Designing a minibinder against a DUF5666 domain-containing protein

Our target is a DUF5666 domain-containing protein: MHFTFTWRARARAWLALAATLPGLIGLFLTGTAHAHHGWSSFDTRHAYFVSGTITQVRWGNPHSEVRLRIDSTALPAGFRSRPLPPGANEDSGKATLASARAYAGEQKELRIVLAGPSWMSRWGLERPLEVGEKIEVVGYLNSEEDVELRPMMFWLANGQGVWQQLTSLPRQPEPAPATR

Our starting minibinder, the first baseline, is: QFEDLSPEEQQRVENEAFSKLIAFYEENRGRMSASEILAEFVRRNGLAEDSPVVQSMRTALEEGFYPPQ

Predicted starting complex, target first:
Amino acid sequence: MHFTFTWRARARAWLALAATLPGLIGLFLTGTAHAHHGWSSFDTRHAYFVSGTITQVRWGNPHSEVRLRIDSTALPAGFRSRPLPPGANEDSGKATLASARAYAGEQKELRIVLAGPSWMSRWGLERPLEVGEKIEVVGYLNSEEDVELRPMMFWLANGQGVWQQLTSLPRQPEPAPATR
Amino acid sequence: QFEDLSPEEQQRVENEAFSKLIAFYEENRGRMSASEILAEFVRRNGLAEDSPVVQSMRTALEEGFYPPQ
């Protein structure tokens, strides 16, 4: 008689098979990752907008990273009222768009930290971002590491928006001053 | 076997593991914190706490890449 595998036994065997190589790669790549504690290292009072070109990609777990050369910081017309990407939390998404300001820091290139491939696929991005690809990003700056921006959402050149289902913001960001 | 899988296949297997965690997370959000959800997933599946997948899942949690409660 064949015993049916319990979901515990199947999951354990499957995860053990999956763990050997991705875990080794993840350990190497997370050696420089910081323990971010969610939003504790970020200044969530003000959201910043950047448009740019990807110059480097690491697409993996526990998170993905891209380097983004800043091409423009000017907000597109109507950006603060742009439709949110699918699956977005409406309150935090609208608050982030309303807070968005042109990036005004000194970096010419930002480190953009994104969720891993499984989350990205669930959120509608079923492929790695690519070197040379142009994206628009809105999110929050790391107050302890001045090169990192964590996006709440971003848009591909074809107009597809991606929402990152991040842990809740610790406070609502401040709306941007009225602009023209 | 596993070592014979291409990098793309290995990533697909890892992503399936994360997808199961994500599905479990979605079933339990609003009732448990993300930290409690991960701990319960690990416990229910009999996963080793030192396994690379669990370490990676824990790191993602600490970095805030789980959906809000």

All structures and binding effects here are computed predictions, and none has been measured.

We begin by trying F65M, and binding to the target drops, per the model. In a binder loop, F65 rests against the target's H63, V113, L114, A115 and L166, with a backbone hydrogen bond to W119. Methionine is also hydrophobic, yet the variant has no reliable pose. Perhaps this patch needs a broad, rigid ring. We keep the starting design.

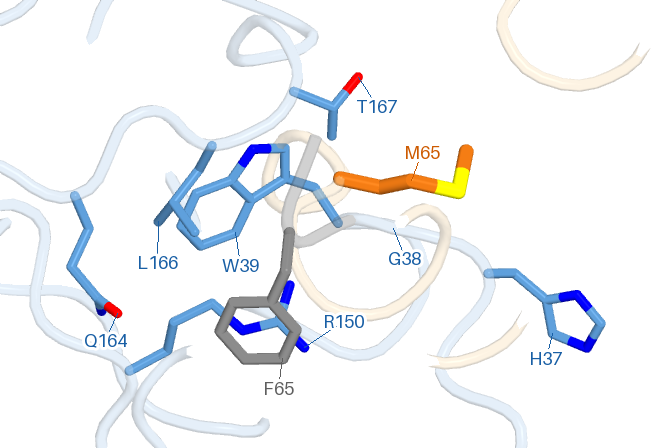
F65M is shown near target R150, L166 and T167, with the old side chain gray, the new one orange and target residues blue. In every panel, a dashed line is a polar contact in that particular model; the discussion ignores those that don't recur across predictions.

If the binder is given F2L/N15D, it is predicted to bind worse. Loop position 2 touches target L17 either way. In helix 1, position 15 stays against target P117 but trades a backbone hydrogen bond to S118 for a hydrogen bond to N61 as the pose shifts. Either the lost ring or the added charge could be responsible, and neither swap stays.

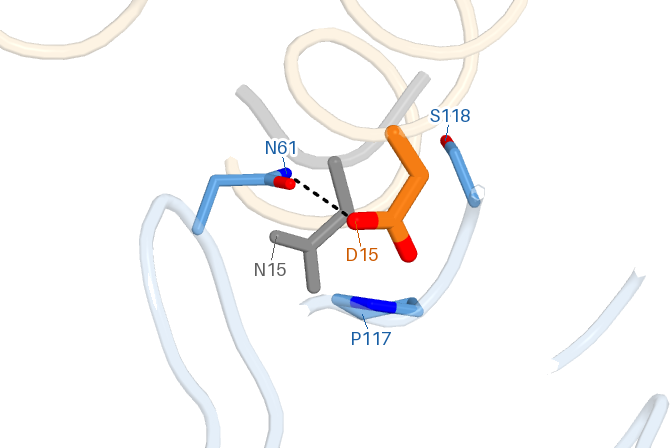
N15D is shown with target N61, P117 and S118.

With V53Q/S56Q, affinity is expected to decrease sharply. Both sit in helix 3, where V53 has no steady target contact and S56 only grazes the target's N61 and P62. Such light contacts do not explain why the variant cannot be placed with confidence. The baseline stands.

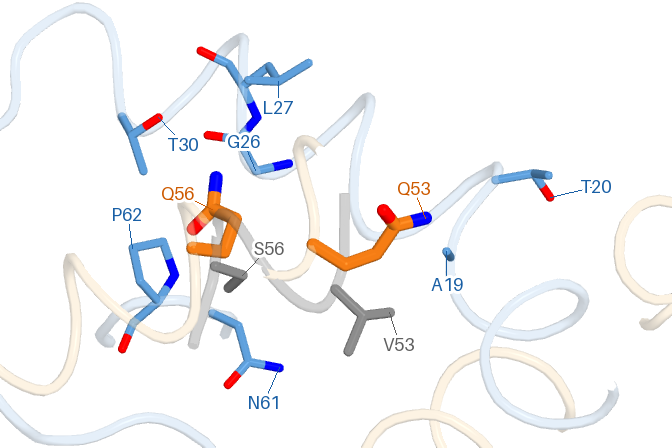
V53Q/S56Q is shown with target residues including T20, L27, N61 and P62.

Next we try E16Y/A17S, and modelled binding drops. In helix 1, E16 brushes target W14 and A17 sits against it. After the swaps, no dependable pose emerges. A polar serine may suit the tryptophan less well than alanine does, or the tyrosine may crowd it. We discard both.

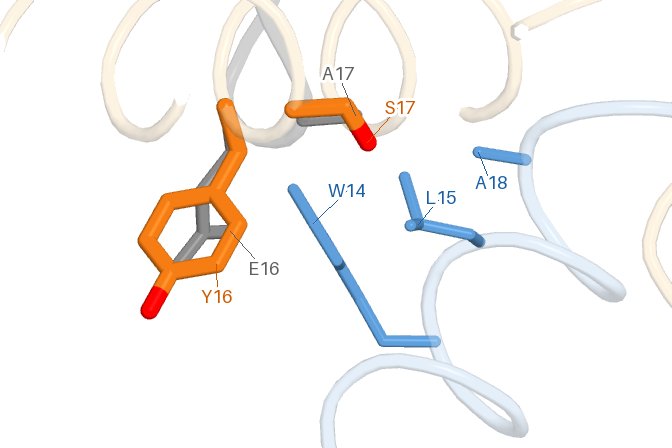
E16Y/A17S is shown with target W14, L15 and A18.

Given I22V, the binder is predicted to bind far better. This helix 1 side chain loses one carbon but still meets the target's S118, W119 and R122. The pose shifts, bringing binder Y25 and E26 against target W119. The backbone hydrogen bond to target S118 passes from binder N15 to S19, and E26 loses its salt bridge to target R122. Plausibly, the smaller side chain lets the helix settle more snugly against the tryptophan. I22V enters the baseline.

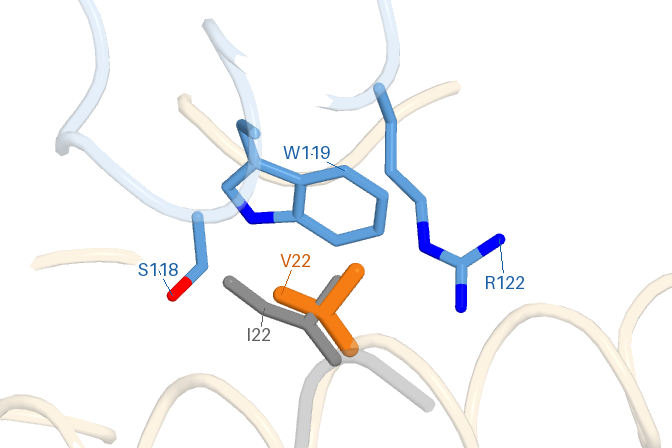
I22V is shown with target S118, W119 and R122.

In the event of A23L/R29Q, affinity is expected to fall steeply. Position 23 in helix 1 skims target R122 before and after, while loop position 29 loses its faint touch on target Q165. The shifted pose gains some contacts, including the salt bridge from binder E26 to target R122. But binder Y25 leaves target W119, F65 leaves target L166, and G64 loses its backbone bond to target T167. This suggests that those contacts matter more than the salt bridge. Neither swap is kept.

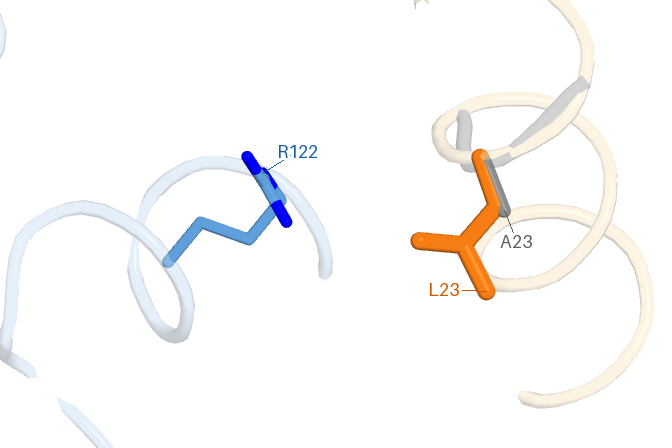
A23L is shown with target R122.

We try N15D/E62I, and predicted binding drops a long way. In the baseline, binder N15 hydrogen-bonds to target N61, while E62 in helix 3 lies against target H37 and makes backbone hydrogen bonds with H37 and G38. The variant has no trustworthy pose. A branched isoleucine might disturb that backbone pairing, but N15D also appeared in an earlier losing round, so we cannot divide the blame. The baseline is unchanged.

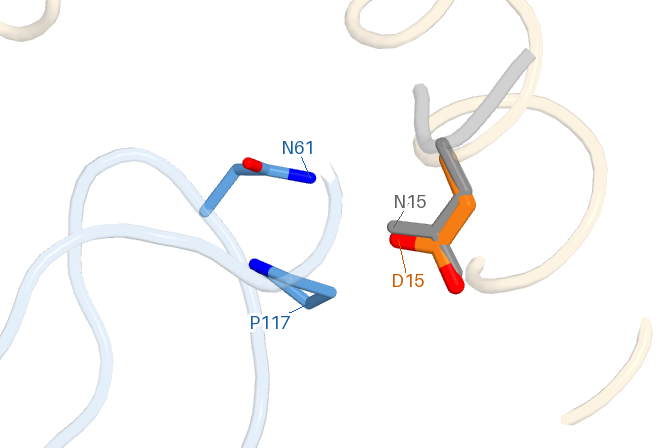
N15D is shown with target N61 and P117.

If we give the binder Q11M/G64I, it is predicted to bind much worse. In helix 1, Q11 hydrogen-bonds to the backbone of target W59, whereas methionine finds no steady partner. Loop residue G64 pairs backbone to backbone with target T167, whereas isoleucine leans on L166 in a different pose altogether. Glycine may permit a loop shape that isoleucine cannot adopt, though this round does not isolate it. We leave both behind.

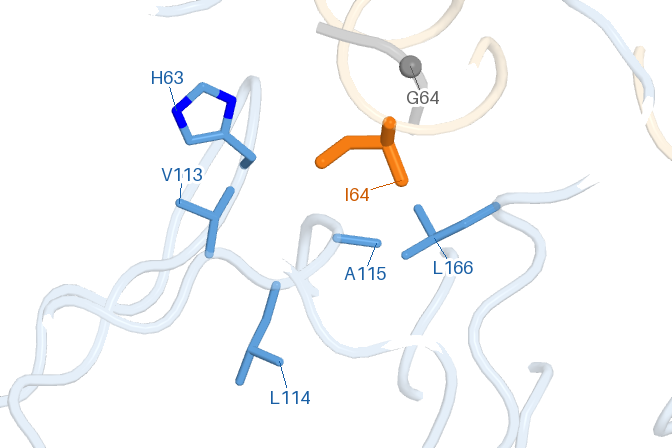
G64I is shown with target H63, V113, L114, A115 and L166.

With L61T, affinity is expected to decrease greatly. L61 in helix 3 only grazes target H37. Threonine loses that touch, and the pose shifts, giving binder G64 a backbone hydrogen bond to target R150. These contacts hardly explain the loss. Threonine is a poorer helix former, so the cost may lie in the binder's own fold. Leucine stays.

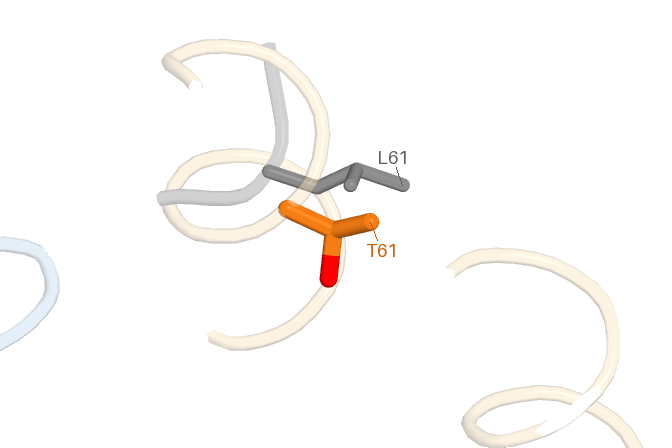
L61T is shown with no target residue near enough to draw.

Now we try Y66Q/P68L, and binding falls sharply, per the model. Both loop residues lightly touch the target's Q165, L166 and T167, and the variant finds no convincing pose. The proline's rigidity or the tyrosine's ring may help hold this loop in shape. We retain both original residues.

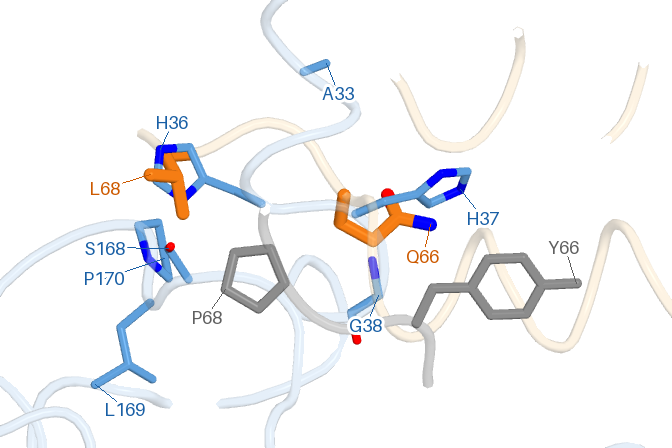
Y66Q/P68L is shown with target residues including H37, S168, L169 and P170.

If the current baseline is given F65M, it is predicted to bind far worse. Here binder F65 covers the same target patch as before and also reaches R150. Methionine again leaves the pose uncertain, which strengthens the inference that hydrophobicity alone is not enough. We keep phenylalanine.

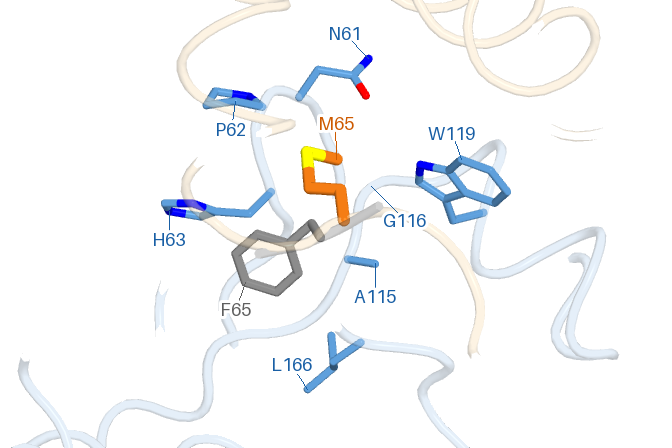
F65M is shown with target residues including H63, A115, W119 and L166.

With Q1S/F18Y, affinity is expected to increase. The binder's first residue, previously without a steady contact, now brushes target A16. In helix 1, tyrosine sits against target N61 as phenylalanine did, and its hydroxyl may suit that polar neighbor. As the pose shifts, binder E26 loses its packing against target W119, and F65 its backbone bond to that residue. The contacts offer no clear explanation, and neither swap can claim the credit alone. Both join the baseline.

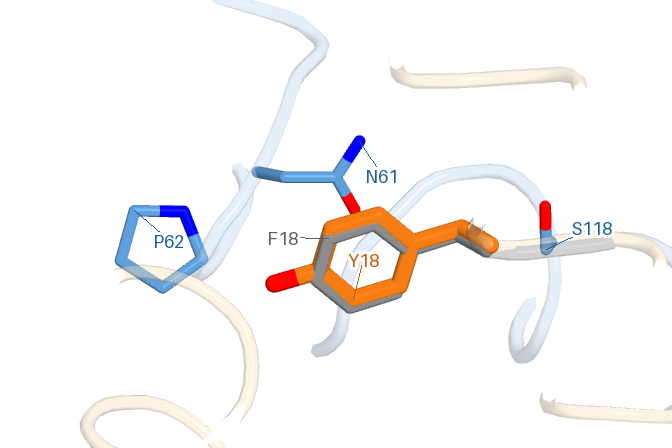
F18Y is shown with target N61, P62 and S118.

We try E26K, and computed binding drops heavily. E26 in helix 1 lies against target R122, and with lysine the binder cannot be reliably placed. Although the baseline does without a salt bridge here, a positive charge beside arginine is probably repelled. Glutamate stays.

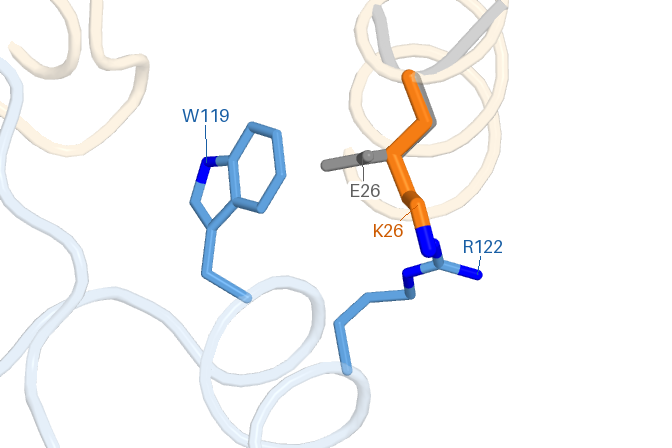
E26K is shown with target W119 and R122.

Given F65M/P68S, the binder is predicted to bind much worse. In the baseline loop, F65 occupies its patch around target V113 and L166, and P68 rests on target Q165. The variant yields no dependable pose. F65M has fared badly alone, so we learn little about the serine, and we keep neither.

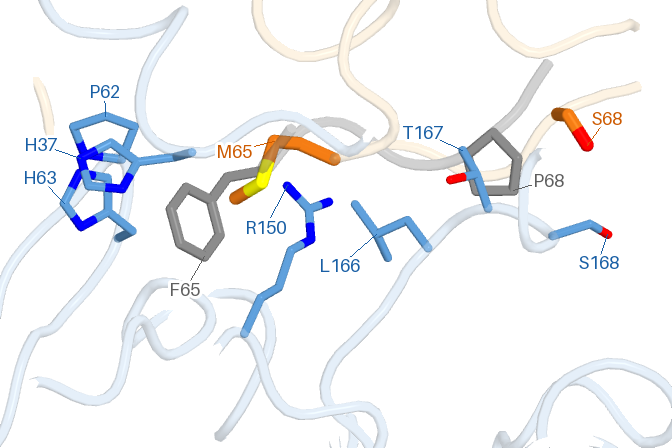
F65M/P68S is shown with target residues including H63, R150, L166 and S168.

In the event of S51D/P68S, affinity is expected to decrease steeply. Loop residue S51 touches target L17, but aspartate does not, perhaps because a charge suits leucine poorly. Position 68 trades packing against target Q165 for hydrogen bonds to S168. In the shifted pose, binder E26 regains target W119, but K20 and L47 leave target W14, and P67 leaves target W123. The new hydrogen bonds apparently cannot repay the lost packing, and the baseline stands.

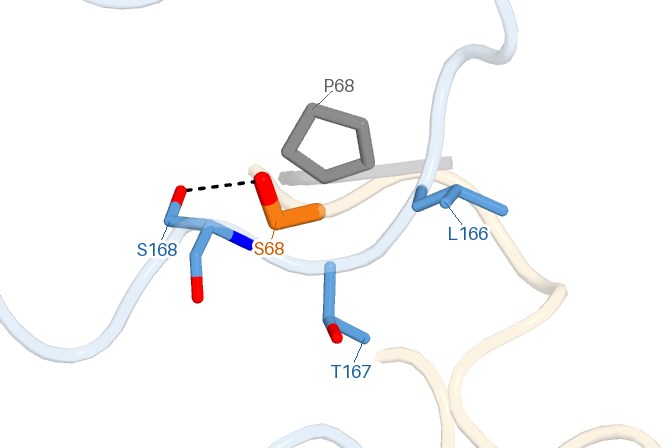
P68S is shown with target L166, T167 and S168.

Our best design therefore carries Q1S/F18Y/I22V. It has a confidently modelled interface and is predicted to bind far better than the start: SFEDLSPEEQQRVENEAYSKLVAFYEENRGRMSASEILAEFVRRNGLAEDSPVVQSMRTALEEGFYPPQ

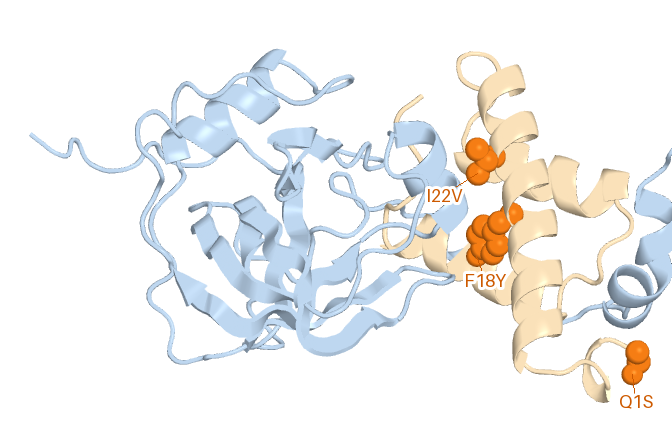
The whole final complex is shown with the target pale blue, the binder pale orange and side chains that differ from the start as orange spheres.

So what does this target want? Along binder helix 1, the predictions favor a compact valine at 22 against target S118, W119 and R122, with aromatic Y25 also on W119. They favor tyrosine at 18, tested only alongside serine at 1, and keeping the neutral amide of N15, with both 15 and 18 facing target N61. Binder A17, K20 and L47 supply packing around target W14, while F2, S51 and V53 meet target L17.

In the binder's closing loop, the predictions favor the phenylalanine ring at 65, against the target's largely hydrophobic patch around V113, L114 and L166. On the weaker evidence of paired swaps, they also favor keeping G64, Y66 and P68 along target Q165 to T167. They argue against methionine at 65, lysine at 26 and threonine at 61, and against gaining polar contacts at the expense of packing on the target's tryptophans.